Q: The target is a bacterial Rieske (2Fe-2S) protein: MTELPVRTFRAVEPIADDTVVPYYFSDRKIRVSIARVGGRLYAFDDLCTCGDQSCPLSGGLLTGRTVMCQCHGSRYDVTNGAVVNGPAVKPLKVYEVQDRDSEIAIRL

The starting minibinder is: MKELIERFKKDPGKLFKEFNKLSDKELDEKFEEIKKYYTERAPEEIREEVKKLVKRFERLMKLPRRGFKAFAFLSDLYFAFKKYEEAKAANN

In silico complex, binder last:
Amino acid sequence: MTELPVRTFRAVEPIADDTVVPYYFSDRKIRVSIARVGGRLYAFDDLCTCGDQSCPLSGGLLTGRTVMCQCHGSRYDVTNGAVVNGPAVKPLKVYEVQDRDSEIAIRL
Amino acid sequence: MKELIERFKKDPGKLFKEFNKLSDKELDEKFEEIKKYYTERAPEEIREEVKKLVKRFERLMKLPRRGFKAFAFLSDLYFAFKKYEEAKAANN
């Protein structure tokens, strides 16, 4: 059984509370959004699961611990990826993430 | 408001598209209708949460994509109330 490696990187700017910032990981060819809610980081796929693969959640609206997609109005809990309201039915993939001093540690 | 909430529950995607076609005047009226309905009905336990949501969305409605933001306002309020009601029932 193989766990994905934890990696660290330095964000250009600190991730402010109540914001969502996308990051691209070229080695894995994925874009991951990281949100700060209540001081804690949460990481999830940037692409909405509502069928539009080009719809970035980082362009949506974060309220509390949920993010709403700007394309179809689907809403997700960023702490676990669960769909709060459709039209999406599939949850978001989420990733382990935490602050490490001036860097961000993420497992992907 | 009862009809709007039922439409949100049954087909939120369709309602989302409708909100994004409304004029600015219609969006102003819709926003005030949503605000009034939920502010008047907020249980004490979530009254401050509702006030914070209203203040935040009052600022957001001054920015672009107002239909999206009005729909998000409805959604956030609906689920704040639903979460409260479910928590209260679970403690019973």

All structures and binding outcomes here are predictions from modelled complexes, not measurements.

How does the binder mutation Lys55Arg affect the bound state?

A: It is predicted to be essentially unaltered, so the starting design remains the reference, our best so far. Neither side chain at this helix 4 position makes steady contact with the target.

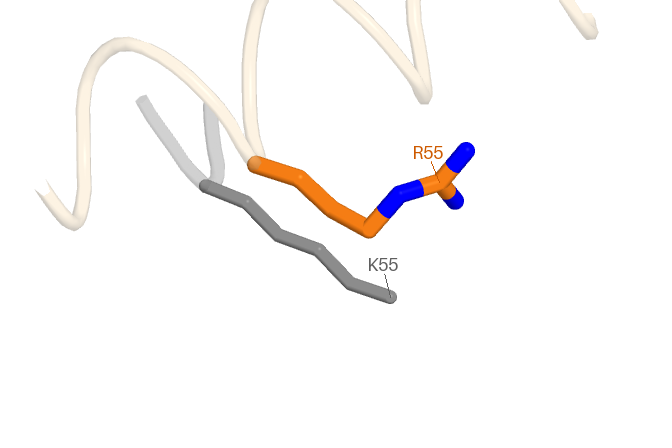
Lys55Arg, with the old side chain gray and the new one orange; target residues, blue in these close-ups, are too distant to appear. In every panel, a dashed line is a polar contact in that particular model; the text follows the consensus of the predictions, so the two can differ.

Q: Does Phe8Ala+Leu60Ile+Ala72Asp reduce the binder's hold?

A: Yes, the predicted hold is greatly reduced, with no reliable placement on the target. In the reference, these positions touch target Asn85, Leu61 and Met68, respectively. Pressing a charged aspartate against methionine may be costly, though any of the three mutations could contribute.

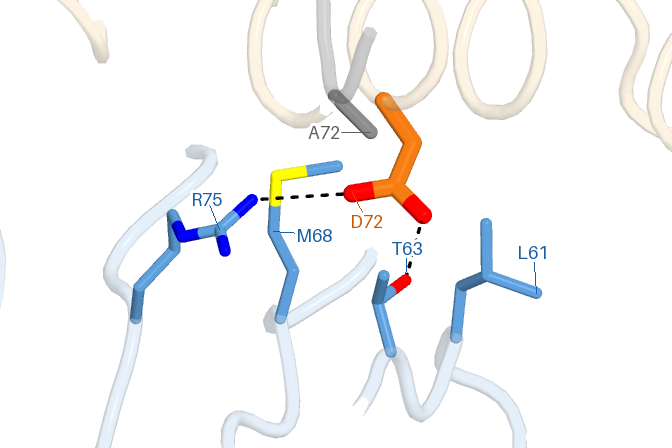
Ala72Asp with target Leu61, Thr63, Met68 and Arg75.

Q: Is Gly13Phe+Arg65Thr predicted to improve on the reference?

A: No, it is a step backward, and its position is uncertain. The binder's loop residue Arg65 hydrogen-bonds to target Gln70 and the backbone of target Gly59, which threonine may be too short to reach. Gly13 on helix 2 grazes target His72 and Pro87, where a ring might not fit.

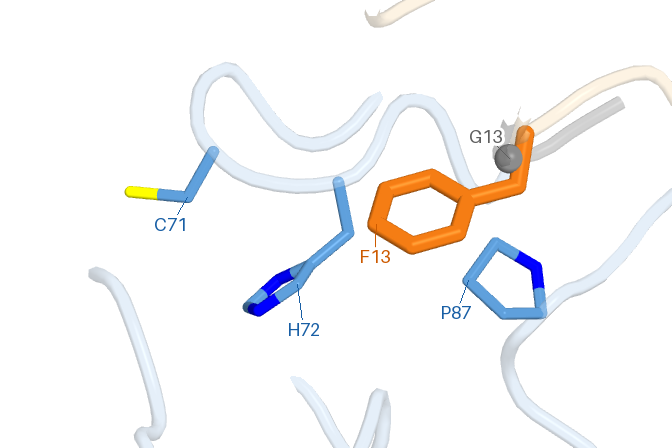
Gly13Phe with target Cys71, His72 and Pro87.

Q: What does Tyr38Phe do to the bound state?

A: Its predicted stability is about the same, and the reference stays. Position 38 on helix 3 has no lasting target contact with or without the hydroxyl, although binder Pro12 now rests against target Gly86.

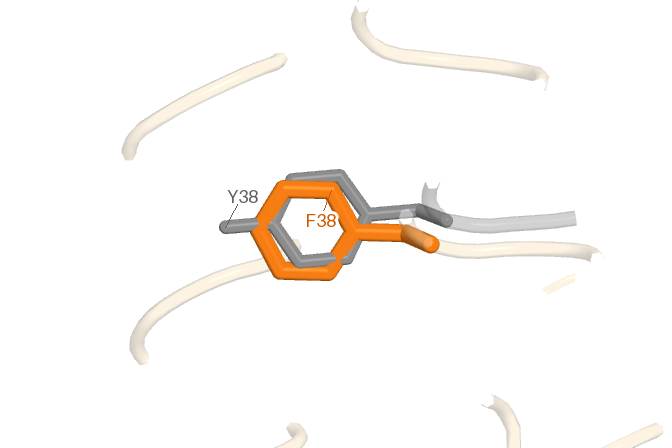
Tyr38Phe, with no target residue near enough to draw.

Q: Does Arg56Trp+Phe68Arg loosen the hold?

A: Yes, the computed hold is weaker, with no dependable pose. Arg56 on helix 4 hydrogen-bonds to target Thr63 and the backbone of target Leu62. Phe68 on helix 5 covers target Gly60, Leu61, Met68, Cys69 and Gln70. Exchanging charged and aromatic character plausibly mismatches either site.

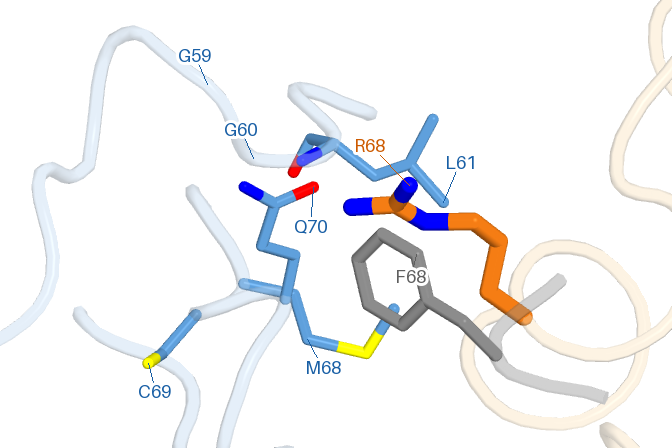
Phe68Arg with target residues including Leu61, Met68 and Gln70.

Q: Is Asn20His+Phe57Ser an improvement?

A: Yes, a large predicted improvement, and it becomes the reference. Position 20 on helix 2 has no steady target contact before or after, while Ser57 on helix 4 gives up phenylalanine's packing against target Leu61. Binder Arg56 now lies against that leucine, and binder Ser75 loses a backbone hydrogen bond to target Arg75. Serine may leave Arg56 more room, but neither mutation is tested alone.

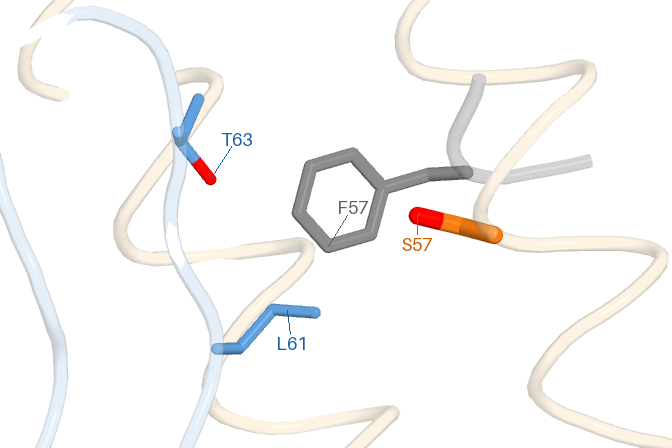
Phe57Ser with target Leu61 and Thr63.

Q: How does the bound state respond to Arg56Pro+Ser75Ala?

A: It is predicted to be strongly destabilised, and no clear pose emerges. Proline cannot supply Arg56's hydrogen bonds and may distort helix 4. On helix 5, alanine removes the hydroxyl that bonds to target Arg75.

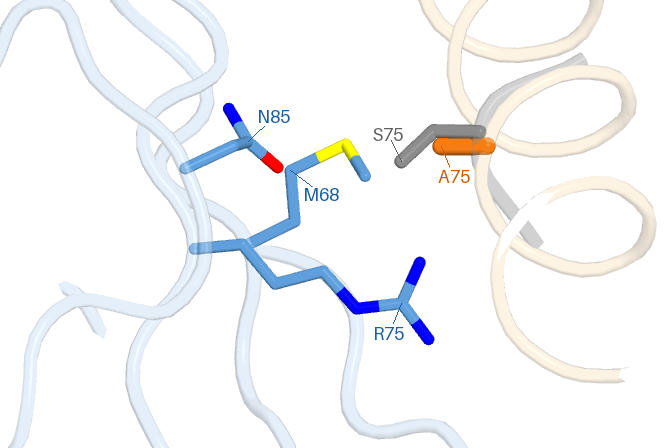
Ser75Ala with target Met68, Arg75 and Asn85.

Q: Does Arg56Lys+Leu60Phe+Phe68Lys weaken the hold?

A: Yes, the expected hold falls sharply, and the binder cannot be placed reliably. All three original residues touch target Leu61. Lysine keeps the charge at 56 but lacks arginine's branched bonding group, and at 68 it brings charge to a largely nonpolar patch; either could matter.

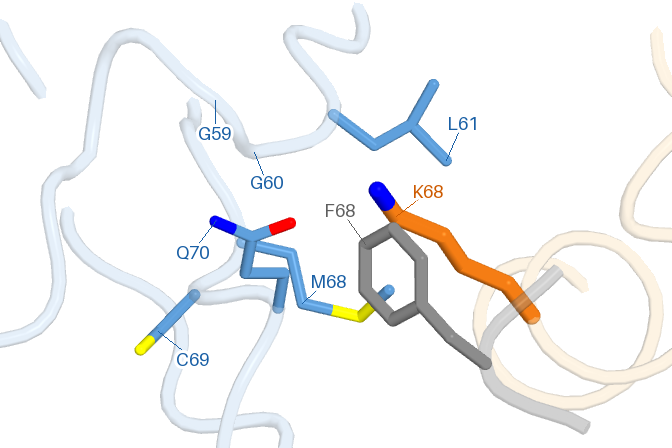
Phe68Lys with target residues including Gly60, Leu61 and Met68.

Q: Is Phe68Ile predicted to beat the reference?

A: Yes, it is an improvement and is carried forward. Isoleucine keeps only the hydrophobic contacts with target Leu61 and Met68. Binder Lys69 gains packing on target Leu61, and binder Arg65 bonds to the backbone of target Gly60. However, binder Arg56 loses its hydrogen bonds and leucine contact and approaches the like-charged target Arg75, so the contacts only partly explain the gain.

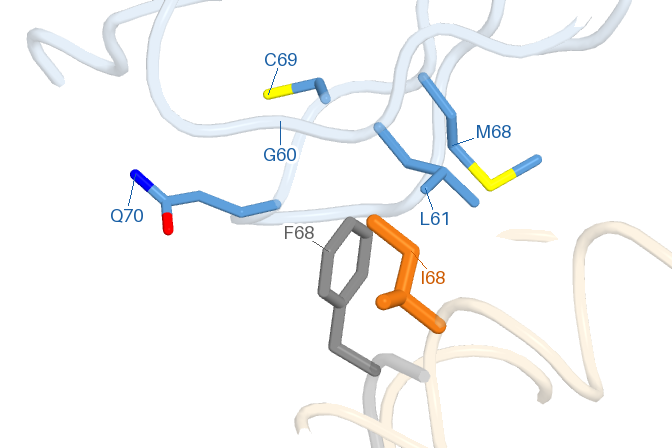
Phe68Ile with target Gly60, Leu61, Met68, Cys69 and Gln70.

Q: On this reference, what is the impact of Tyr38Phe?

A: This round, the modelled bound state is destabilised, and the mutation is dropped. Neither residue steadily touches the target, so contacts do not explain why a previously neutral mutation now hurts.

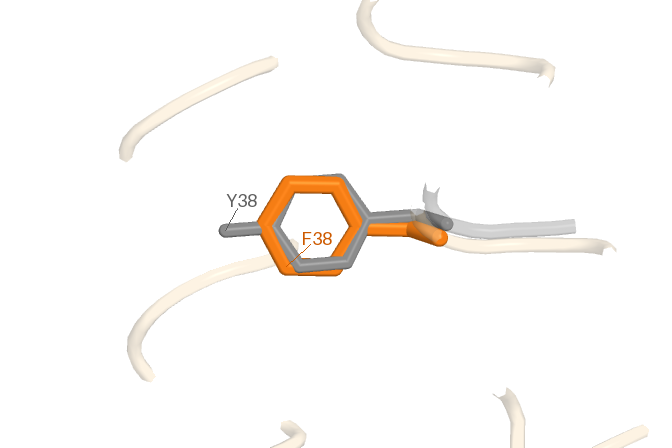
Tyr38Phe, again with no target residue within drawing range.

Q: Does Lys51Glu+Ile68Phe+Lys69Tyr reduce the hold?

A: No, the predicted hold becomes firmer, making this the reference. The restored Phe68 reaches target Gly60 and Gln70 again, Tyr69 only brushes target Leu61, and position 51 on helix 4 stays out of steady contact. Binder Arg56 recovers its hydrogen bonds and leucine contact, away from target Arg75, while binder Phe8 and Pro12 lose their packing on target Asn85 and Gly86. No single mutation can take the credit.

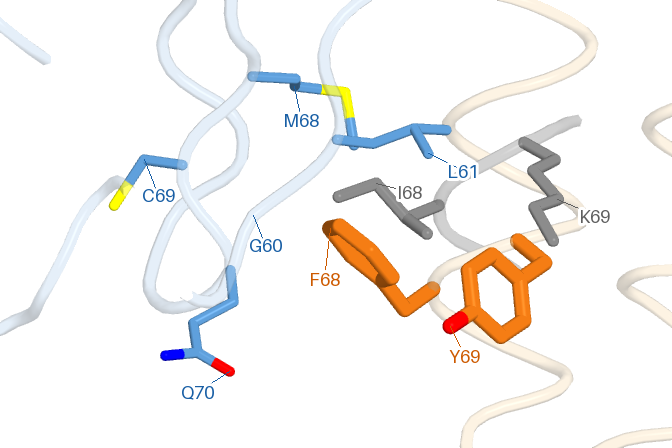
Ile68Phe+Lys69Tyr with target Gly60, Leu61, Met68, Cys69 and Gln70.

Q: Does Phe16Gln+Phe68Val+Phe79Tyr improve on that?

A: No, it is a large predicted step backward, without a trustworthy pose. Phe16 on helix 2 lies across target Gln70, Cys71, His72 and Gly73, and Phe79 on helix 5 meets target Arg75, Val84 and Asn85. Losing the rings at 16 and 68 probably sacrifices packing, though the effects cannot be separated.

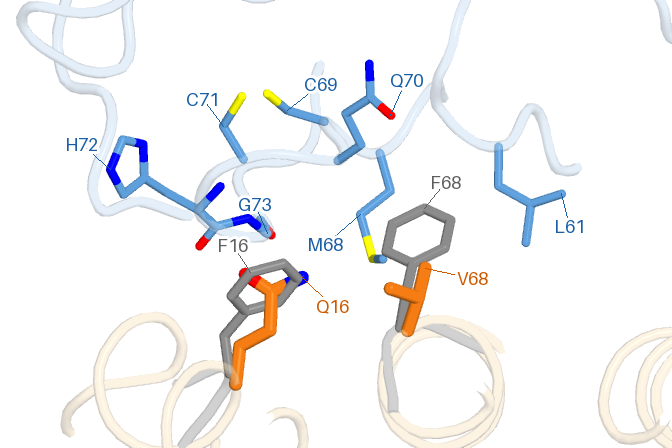
Phe16Gln+Phe68Val laid onto the earlier pose, with target residues including Leu61, Met68, Gln70 and His72.

Q: How would you characterise the impact of Asp76Trp?

A: The bound state is greatly destabilised in the prediction, and its geometry is uncertain. Asp76 on helix 5 forms a salt bridge with target Arg75 and a hydrogen bond with target Thr63. Bulky, uncharged tryptophan cannot make that bridge and probably crowds the site.

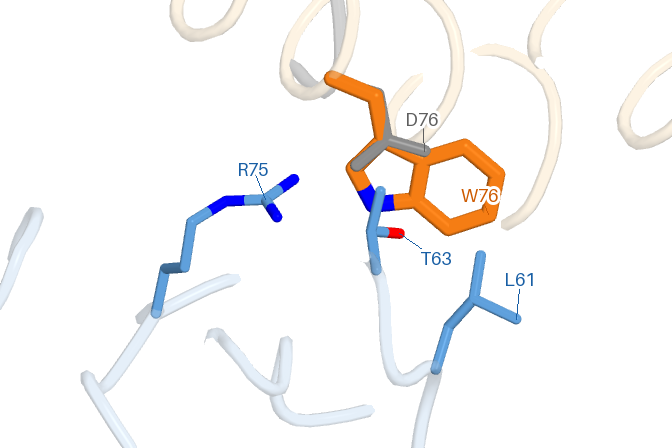
Asp76Trp laid onto the earlier pose, with target Leu61, Thr63 and Arg75.

Q: Does Leu60Trp lessen the hold?

A: Yes, the computed hold is reduced. Both side chains pack from helix 4 against target Leu61, so no lost contact explains it. The larger ring may simply fit less well.

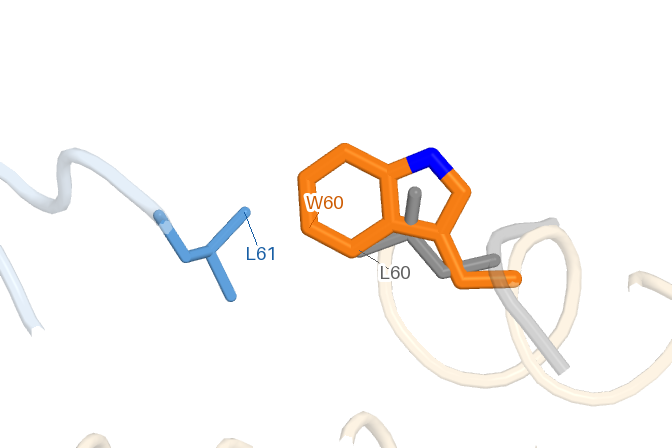
Leu60Trp with target Leu61.

Q: Is Phe79Ser expected to be better than the reference?

A: No, it is a step backward. The ring's packing against target Arg75, Val84 and Asn85 shrinks to a glancing touch on that arginine, suggesting this patch needs a broad side chain.

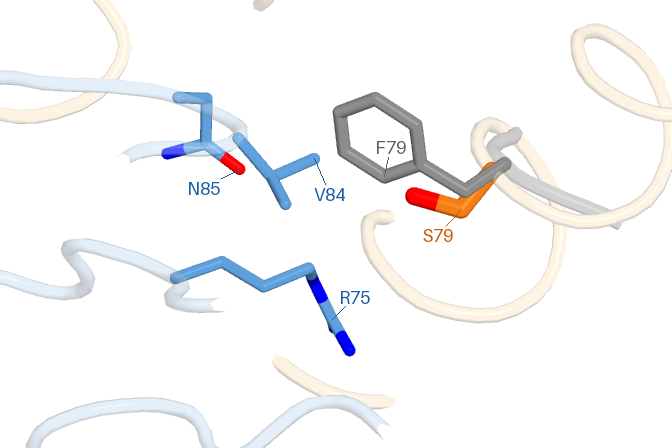
Phe79Ser with target Arg75, Val84 and Asn85.

Q: What happens to the bound state with Ser75Asp+Phe79Val?

A: It is predicted to be much less stable. Asp75 replaces serine's hydrogen bond with a salt bridge to target Arg75 and also touches target Met68, but Val79 scarcely reaches the patch phenylalanine covers. The bridge may fail to repay the lost packing, or the aspartate may carry its own cost.

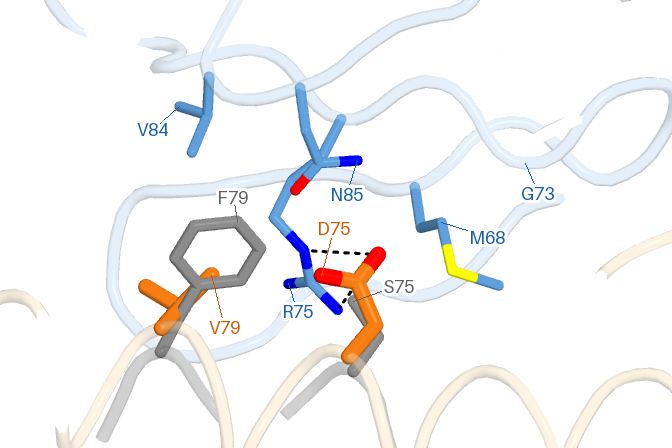
Ser75Asp+Phe79Val with target Met68, Gly73, Arg75, Val84 and Asn85.

Q: Does Arg56Ala reduce the hold?

A: Yes, the predicted hold is far weaker. Alanine keeps neither the packing on target Leu61 nor the hydrogen bonds to target Leu62 and Thr63. As a lone mutation, it isolates the importance of this arginine.

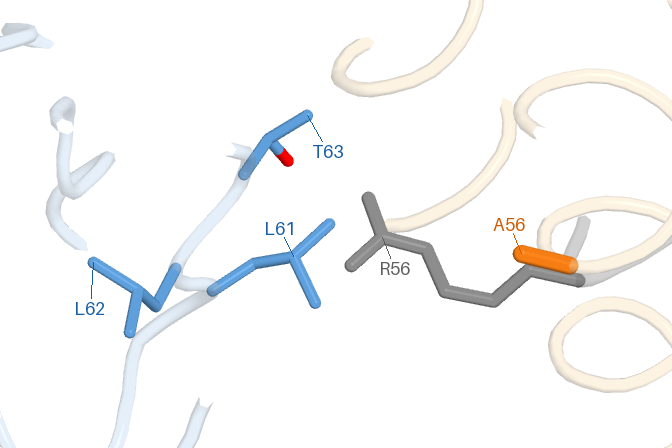
Arg56Ala with target Leu61, Leu62 and Thr63.

Q: Is Pro12Leu+Gly13Ile+Arg56Gln an improvement?

A: No, it is predicted to be far worse, with no convincing pose. Binder Pro12 skims target Asn85 and Gly86, and binder Gly13 skims target His72 and Pro87, so larger residues may crowd that edge. Glutamine may also be too short to replace Arg56.

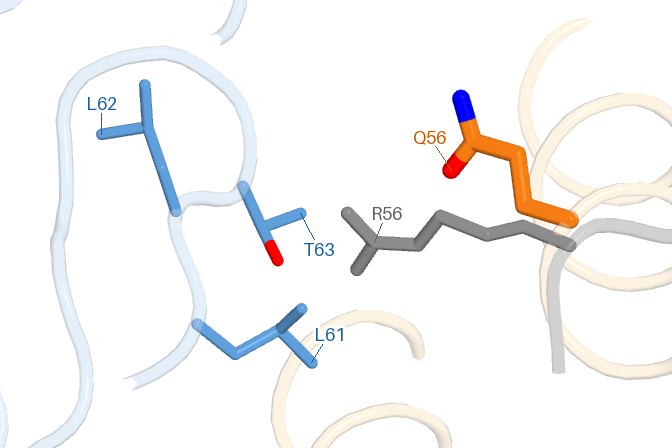
Arg56Gln laid onto the earlier pose, with target Leu61, Leu62 and Thr63.

Q: Which design is best overall?

A: The one carrying Asn20His+Lys51Glu+Phe57Ser+Lys69Tyr, which has a confidently modelled interface and is predicted to bind far better than the start: MKELIERFKKDPGKLFKEFHKLSDKELDEKFEEIKKYYTERAPEEIREEVEKLVKRSERLMKLPRRGFYAFAFLSDLYFAFKKYEEAKAANN

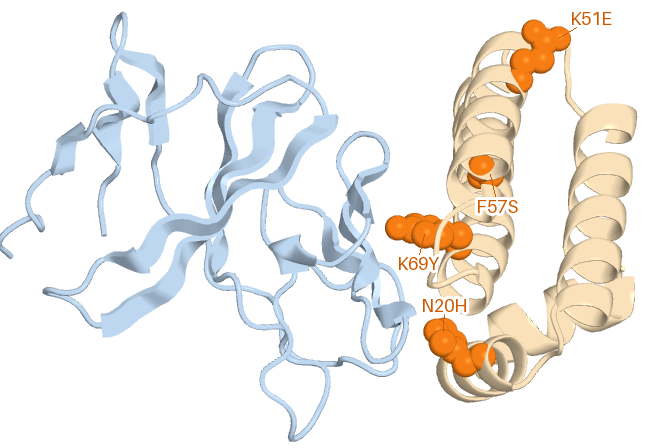
The final complex, with the target pale blue, the binder pale orange and side chains that differ from the start as orange spheres.

Q: What does this target want from a binder?

A: The predictions favor nonpolar cover for target Leu61 and Met68, supplied by binder Leu60, Phe68, Phe71 and Ala72, with isoleucine also working at 68. They favor broad rings nearby: binder Phe16 over target Gln70 to Gly73, and binder Phe79 against target Arg75, Val84 and Asn85.

Among polar contacts, the best supported are binder Arg56, bonding to target Leu62 and Thr63, and binder Asp76, pairing with target Arg75. Binder Arg65 and Ser75 add hydrogen bonds, though, like Phe16, they are never mutated alone. A small residue at binder position 57 is favored together with His20.

On the binder, the predictions argue against shortening Arg56 or Phe79, placing tryptophan at 60 or 76 and, less certainly, introducing charge at 68 or 72.